Substitutions in a minibinder designed against a putative acetyltransferase

The starting design was a 68-residue minibinder whose three helices all reached the surface of its target, a putative acetyltransferase from Gammaproteobacteria. Every structure and binding effect described here came from computational prediction rather than measurement.

Target sequence: MINLEVGTQIHYPILLKVWESSVRATHDFLQEQDIQALRPLLHTYFPDLNITFARLCCDSSIVGFTGVSENRIEMLFVDAAQRGKGVGKRLLRHAIDVQRADELDVNEQNPQAITFYKKHGFETVGRSEVDGQGRPYPLLHMKLRETSQVITYE

Starting design: MTREERLDREERRLRREFEERHRLVELMLLFPGWSSSEKGREIFYEQLGKAERAYRRLQAFKAARAAQ

Predicted structure:
Amino acid sequence: MINLEVGTQIHYPILLKVWESSVRATHDFLQEQDIQALRPLLHTYFPDLNITFARLCCDSSIVGFTGVSENRIEMLFVDAAQRGKGVGKRLLRHAIDVQRADELDVNEQNPQAITFYKKHGFETVGRSEVDGQGRPYPLLHMKLRETSQVITYE
Amino acid sequence: MTREERLDREERRLRREFEERHRLVELMLLFPGWSSSEKGREIFYEQLGKAERAYRRLQAFKAARAAQ
């Protein structure tokens, strides 16, 4: 059983631990200095996001969170020990159904994330190639499919 | 320490700084969401600017070293 709650500044330290757990489990090339460099950037970003976190009823632990800005999902992270237990789905459904989020970006080199969002109704609608610095990591722009009808051209 | 050894040491320091800054930018791109809000873009471009400046310092040092 999972309860969703609004995240505020008092939660940021534990949300950073959840983020750290998640990225270590899914990105085994990360080193300690990488985590140390990214953490303050996330902390600086958190106040600009509408954060929802997931708490397990059994032990009150915080095990996942989303960050939403307007209609976009900016972040979604789940503690590694809770993967495959529906935490990510519950957070995503809340972002879609309650927070009205229907867009996100995902790195095209992250096939697990792409598969997860496609499974839950998102489709690729565009692609950013590189920025003005020529970096090789393009982003896929994803948008929630219209669930009520097939698009009909007239 | 010889002059060449001092120059090698400084070049390695500048290269390490650039590589660290560049790596951070690459890591930020693995976790998108920085580009869709004003605050996210501000954070991202600050780090990108730091990497660009580190690159320019490294290249200027290498050019000065090659001229001698």

In the first helix, binder Leu24, Leu27 and Met28 lay against a helical stretch of the target bearing Leu38 and Leu41. Binder Arg23 formed a salt bridge with target Asp34, and a backbone hydrogen bond joined binder Leu29 to target Asn107. Binder Phe31, in the following loop, sat among target Val23, His27, Leu38 and Phe77. From the second helix, Trp34 covered target Leu41, Leu42 and Tyr45, while Ser35 and Ser36 hydrogen-bonded to target Asp105 and Glu74, respectively. The third helix rested on target Leu41, Thr44, Tyr45 and Asp48. Each mutant was compared with the parent sequence, the best design up to that point.

The first mutant combined H22D, E26S, S35R and F44Y and gave a predicted gain in binding. Binder positions 22 and 26 had made no steady contact, but Asp22 now formed a salt bridge with target Arg135 and Ser26 hydrogen-bonded to it. Binder Arg35 gave up the serine's bond to target Asp105, reaching the backbone of target Tyr137 and lying against Leu139. The added hydroxyl of binder Tyr44 allowed a hydrogen bond to target Asp131, while binder Phe31 lost contact with target Leu38. Fuller engagement of the loop around target Arg135 probably helped, although no substitution could be credited alone. This mutant became the parent sequence.

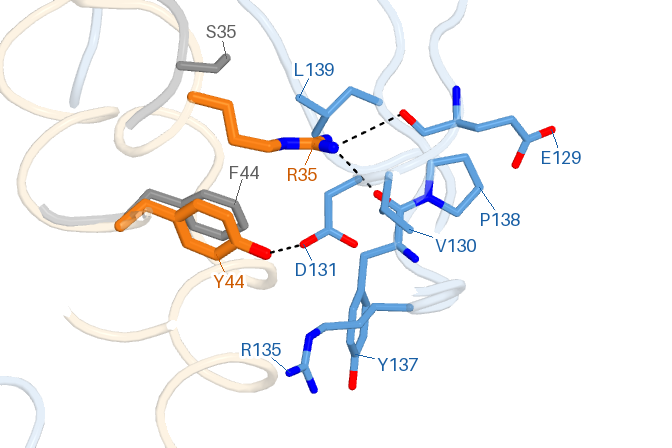
S35R and F44Y near target Asp131, Arg135, Tyr137 and Leu139, with old side chains in gray, new ones in orange and target residues in blue. Each close-up shows one of several predicted models, with close polar atoms joined by dashes; a bond that most other predictions lack is treated as absent in the text.

D22V, R23E, S36T and Y44Q together were predicted to impair binding severely. The mutant could not be placed reliably on the target, so its contacts were unknown. Valine could not preserve the salt bridge from binder position 22 to target Arg135, and glutamate reversed the charge that had paired with target Asp34. The bonds from binder Ser36 to target Glu74 and from binder Tyr44 to target Asp131 may also have suffered.

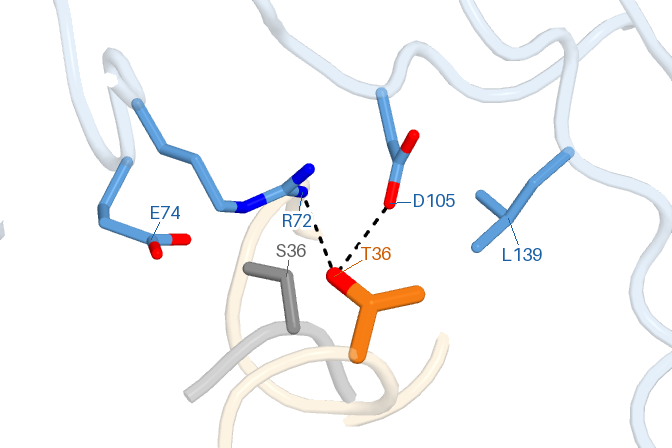
S36T beside target Arg72, Glu74, Asp105 and Leu139.

With M28Y, R35W and S36N, the modelled interaction got much weaker. Binder Tyr28 still met target Leu41, and binder Asn36 kept the bond to target Glu74 while adding contacts with Asp105 and Arg72. Binder Trp35, however, lay on target Val130 without the arginine's backbone hydrogen bond. Elsewhere, binder Leu29 lost its bond to target Asn107, binder Phe31 left target His27, and binder Trp34 left target Leu41. The larger side chains may have shifted the binder's seating.

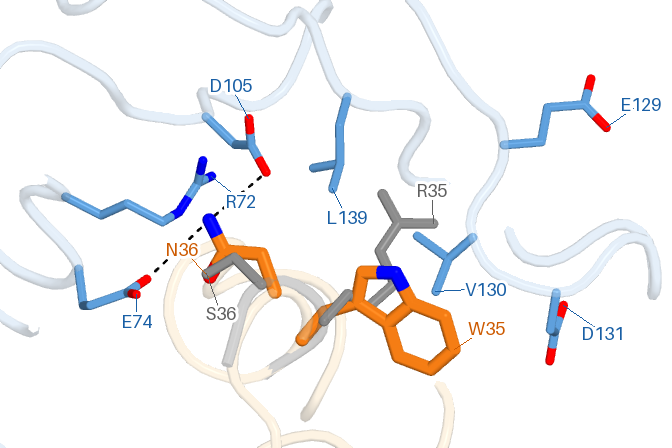
R35W and S36N with target Arg72, Glu74, Asp105, Val130 and Leu139.

A mutant carrying L27K, F31H and Y44W showed a large predicted loss, and no dependable binding geometry emerged. In the parent sequence, binder Leu27 had touched target Leu30, Asp34 and Leu38, and binder Phe31 had touched target Val23, His27 and Phe77. Lysine and histidine plausibly suited these largely nonpolar surroundings poorly. Tryptophan also removed the hydroxyl at binder position 44.

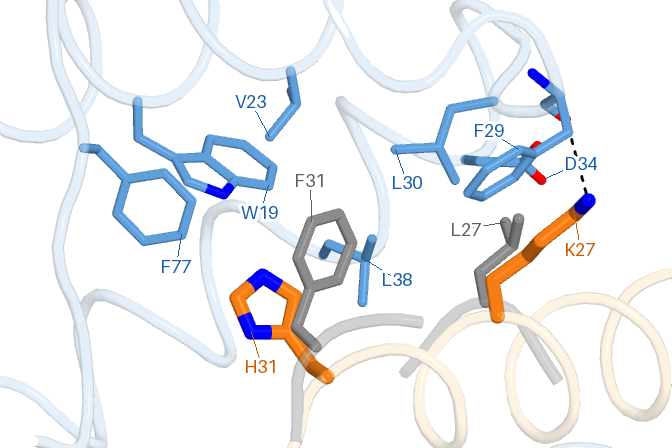
L27K and F31H among target Trp19, Val23, Leu30, Asp34, Leu38 and Phe77.

The combination of R23A, V25I, K39A and Q47K was expected to reduce affinity sharply. Its position on the target was uncertain. The alanines removed the charge that binder Arg23 had offered target Asp34 and the long side chain that binder Lys39 had laid along target Tyr45 and Asp48. The other substitutions altered the residues touching target Arg135 (binder Val25) and Leu41 (binder Gln47), so the cause could not be narrowed down.

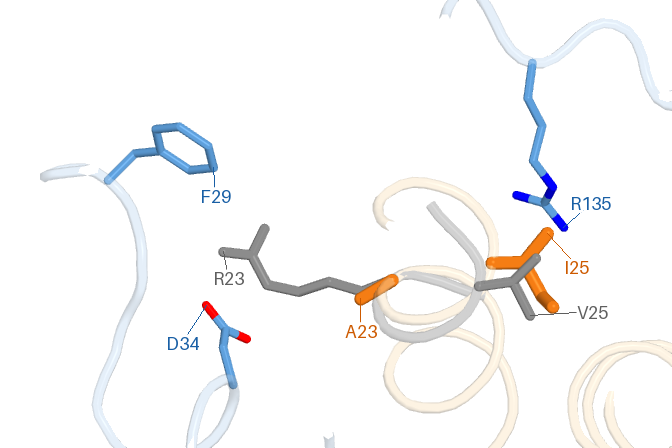
R23A and V25I near target Phe29, Asp34 and Arg135, with the mutant laid onto the pose of the parent sequence.

Predicted binding was far weaker with R23E, L30H, S36Y and Y44R. Binder Glu23 abandoned target Asp34 for a salt bridge with Arg135, and binder Tyr36 left target Glu74 for Ser128, Leu139 and His141. Binder His30 stayed against target Phe29 and Tyr137, while binder Arg44 found no steady partner. The backbone bonds from binder positions 29 and 30 to target Asn107 both disappeared. The new pairings apparently did not make up for those they displaced.

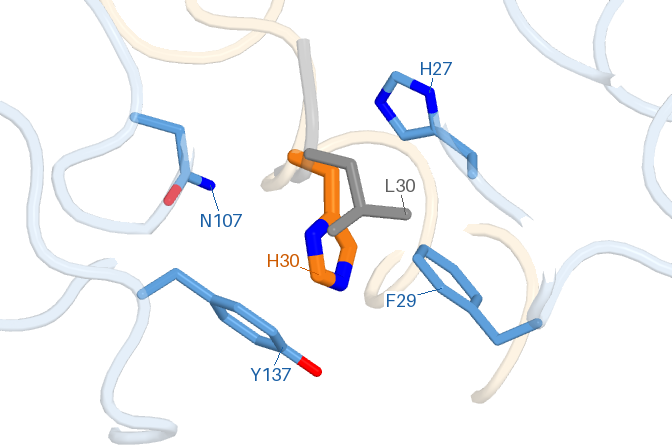
L30H beside target His27, Phe29, Asn107 and Tyr137.

R23E, L29S, P32Q and S37R produced a large predicted loss and left the binding mode unresolved. Besides reversing the charge at binder position 23, they shortened binder Leu29, which had lain against target Arg135 and Tyr137. They also replaced binder Pro32, a rigid residue near the start of the second helix that had touched target Asp105 and Leu139, and binder Ser37, which had hydrogen-bonded to target Tyr45. Any of these changes could have contributed.

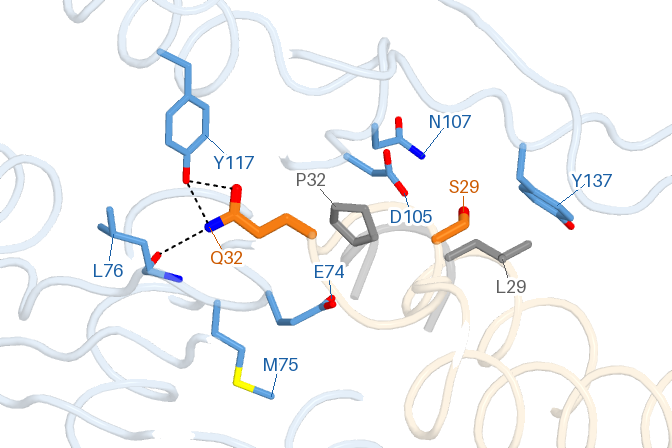
P32Q and L29S with target Glu74, Asp105, Asn107, Tyr117 and Tyr137.

F31W, K39N and Q47M were predicted to impair binding greatly, with no trustworthy model of the complex. Tryptophan may have been too large for the space binder Phe31 had occupied beside target Val23, His27 and Phe77. Asparagine lacked the reach and charge of binder Lys39 near target Asp48, and methionine changed the contact of binder position 47 with target Leu41.

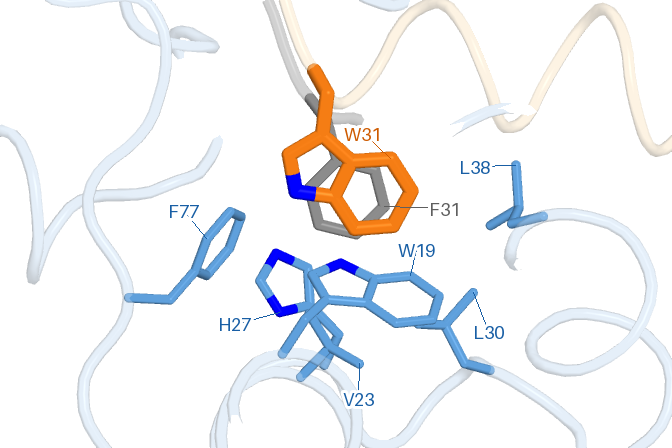
F31W among target Trp19, Val23, His27, Leu30, Leu38 and Phe77.

Introducing M28Y, P32Y, G33E and R35L made the modelled interaction much weaker. Binder Tyr28 stayed on target Leu41, but binder Tyr32 moved from target Asp105 toward Tyr137, and binder Leu35 made no lasting contact. Binder Glu33 lost the glycine's backbone bond to target Tyr45 and only grazed target Glu74 and Asp105, both acidic like itself. Binder Trp34 took over the bond to Tyr45 but left target Leu41, and binder Leu29 lost its bond to target Asn107. The tight turn of the binder probably accommodated the added bulk poorly.

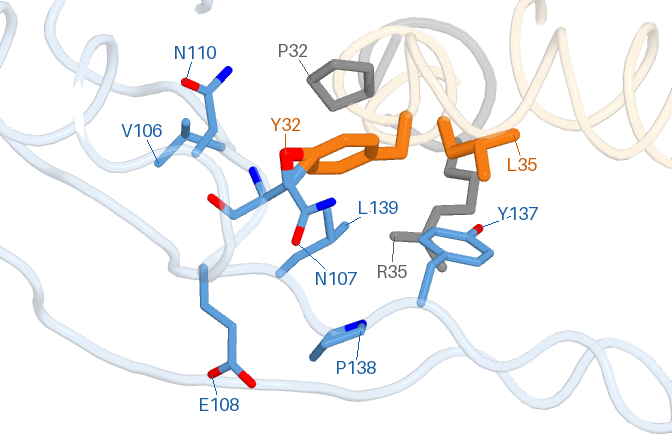
P32Y and R35L near target Val106, Asn107, Tyr137 and Leu139.

L24T, W34F and Q59E were expected to enhance affinity. Binder Phe34 retained the tryptophan's contacts with target Leu41, Leu42 and Tyr45. Binder Thr24 only brushed target Ala37, Leu38 and Leu41, where leucine had packed, and binder position 59 remained out of contact. Binder Phe31 exchanged target His27 for Trp19, and binder Leu29 gained target Val130, while binder Tyr44 and Leu48 lost target Asp131 and Gln133, respectively. Smaller side chains may have let the binder settle differently, but the contacts did not clearly explain the gain. All three substitutions were carried into the new parent sequence.

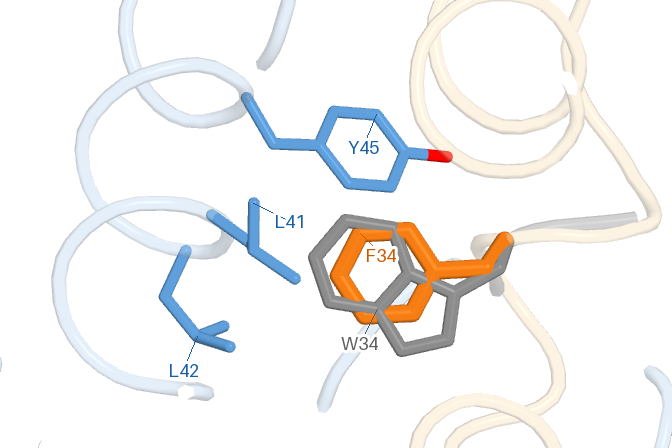
W34F against target Leu41, Leu42 and Tyr45.

L30S, F34W, R35L and S36A led to a large predicted loss. Binder Ser30 no longer covered target Phe29 and Tyr137, and binder Ala36 could not hydrogen-bond to target Glu74. In this parent sequence, binder Arg35 had bonded to the backbone of target Glu129, whereas leucine merely lay against target Asp131 and Tyr137. The restored binder Trp34 touched the same residues as phenylalanine and had been present in the earlier parent sequence, so the other substitutions seemed likelier causes. Binder Tyr44 regained its bond to target Asp131, which did not offset the loss.

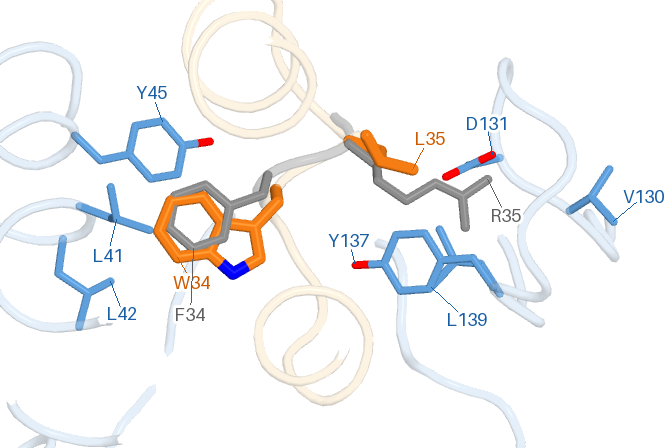
F34W and R35L with target Leu41, Leu42, Tyr45, Asp131 and Tyr137.

For the mutant with L30H, R35Q and K39E, predicted binding was far weaker and the placement unreliable. Histidine put a more polar group where binder Leu30 had met target His27, Phe29 and Tyr137, and glutamine shortened and neutralized binder Arg35. Glutamate at binder position 39 would have faced target Asp48 in the parent arrangement, making repulsion a possible factor.

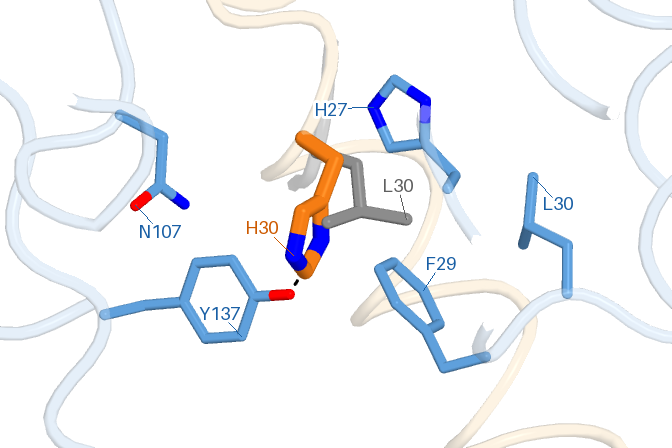
L30H next to target His27, Phe29, Leu30, Asn107 and Tyr137.

R16K, E20D and R41K left predicted binding essentially unchanged. Each preserved charge at a binder position without steady target contact, and the new Asp20 only skimmed target Gln33. The parent sequence was retained.

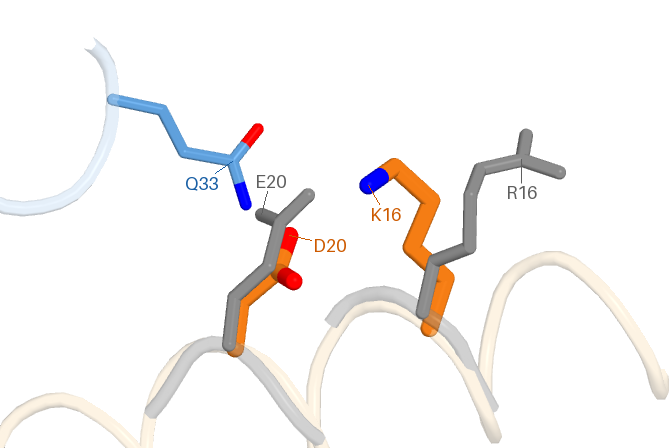
E20D and R16K with target Gln33.

R16K, R57A and L58Y made no appreciable difference to the modelled interaction and were not kept. None of these binder positions held a contact before or after, which probably explained the tolerance of changes in charge and size.

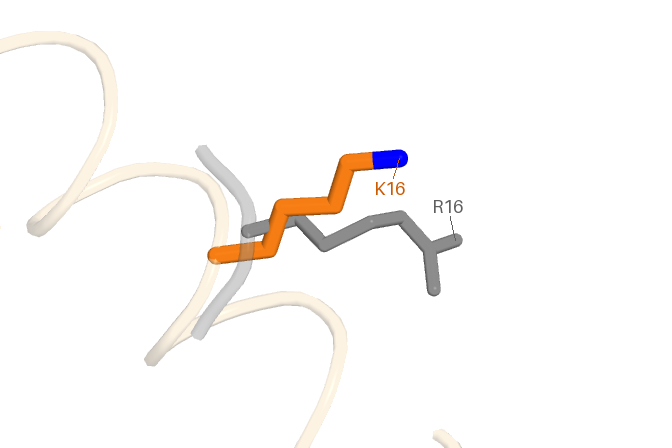
R16K, with no target residue close enough to be drawn.

With E20D, Y55N and R57A, expected affinity stayed about the same, as did the parent sequence. Neither the old nor the new side chains engaged the target, consistent with binder position 20 and the far end of the third helix lying outside the interface.

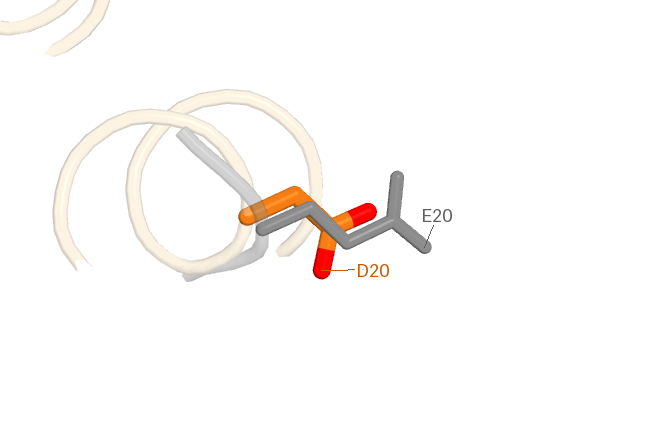
E20D, with no target residue near enough to appear.

L27E, G33P and K39R were predicted to impair binding. Binder Glu27 lost the leucine's contact with target Leu38 and brought a negative charge close to target Asp34. Binder Pro33, which had no backbone amide hydrogen, touched target Tyr45 and Glu74 but lacked the glycine's bond to Tyr45. Binder Ser36 switched from target Glu74 to Asp105, binder Phe34 left target Tyr45, and binder Leu29 lost its bond to target Asn107. A new salt bridge from binder Arg39 to target Asp48 apparently did not compensate.

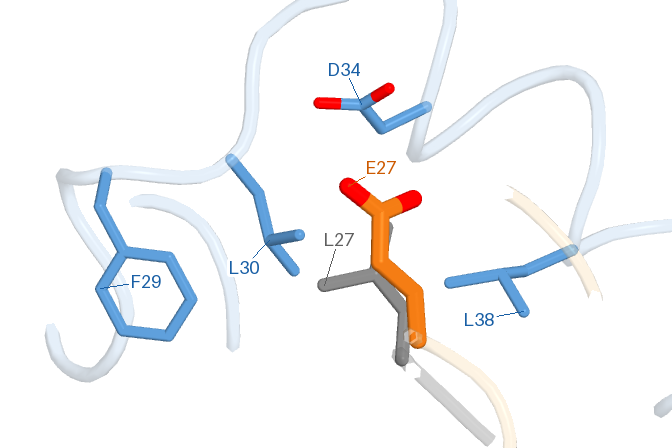
L27E near target Phe29, Leu30, Asp34 and Leu38.

The best design overall carried H22D, L24T, E26S, W34F, S35R, F44Y and Q59E. Its predicted binding was far stronger than that of the starting design, and its interface was modelled with confidence.

Final design: MTREERLDREERRLRREFEERDRTVSLMLLFPGFRSSEKGREIYYEQLGKAERAYRRLEAFKAARAAQ

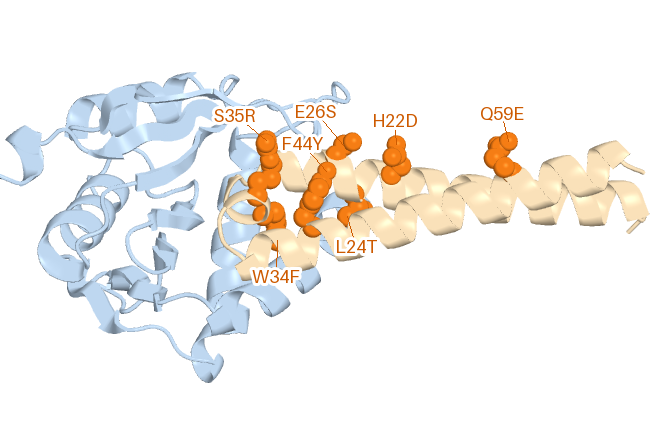
The whole final complex, with the target in pale blue, the binder in pale orange and side chains that differ from the start as orange spheres.

Because substitutions were always made in groups, preferences at single positions remained inferences. The predictions favored a nonpolar center on the binder: leucines at 27, 29 and 30, Phe31 against target Trp19, Val23 and Phe77, and an aromatic residue at 34, phenylalanine in the best design, over target Leu41, Leu42 and Tyr45. Binder Met28 and Ile43 added cover for target Leu41. They also favored keeping binder Pro32 and Gly33, along with the backbone bonds from binder Leu29 to target Asn107 and from binder Gly33 to target Tyr45.

Around this center, the predictions favored matched polar partners: binder Asp22 and Ser26 for target Arg135, Arg23 for target Asp34, Arg35 for the backbone of the target loop around Val130, Ser36 for target Glu74, Ser37 for target Tyr45, and a basic residue at 39 near target Asp48. They disfavored acidic residues at binder positions 23, 27, 33 and 39, polar replacements in the nonpolar center, and extra bulk at 31 to 33. Binder positions 16, 20, 41, 55, 57 and 58 tolerated the substitutions tried with little predicted effect.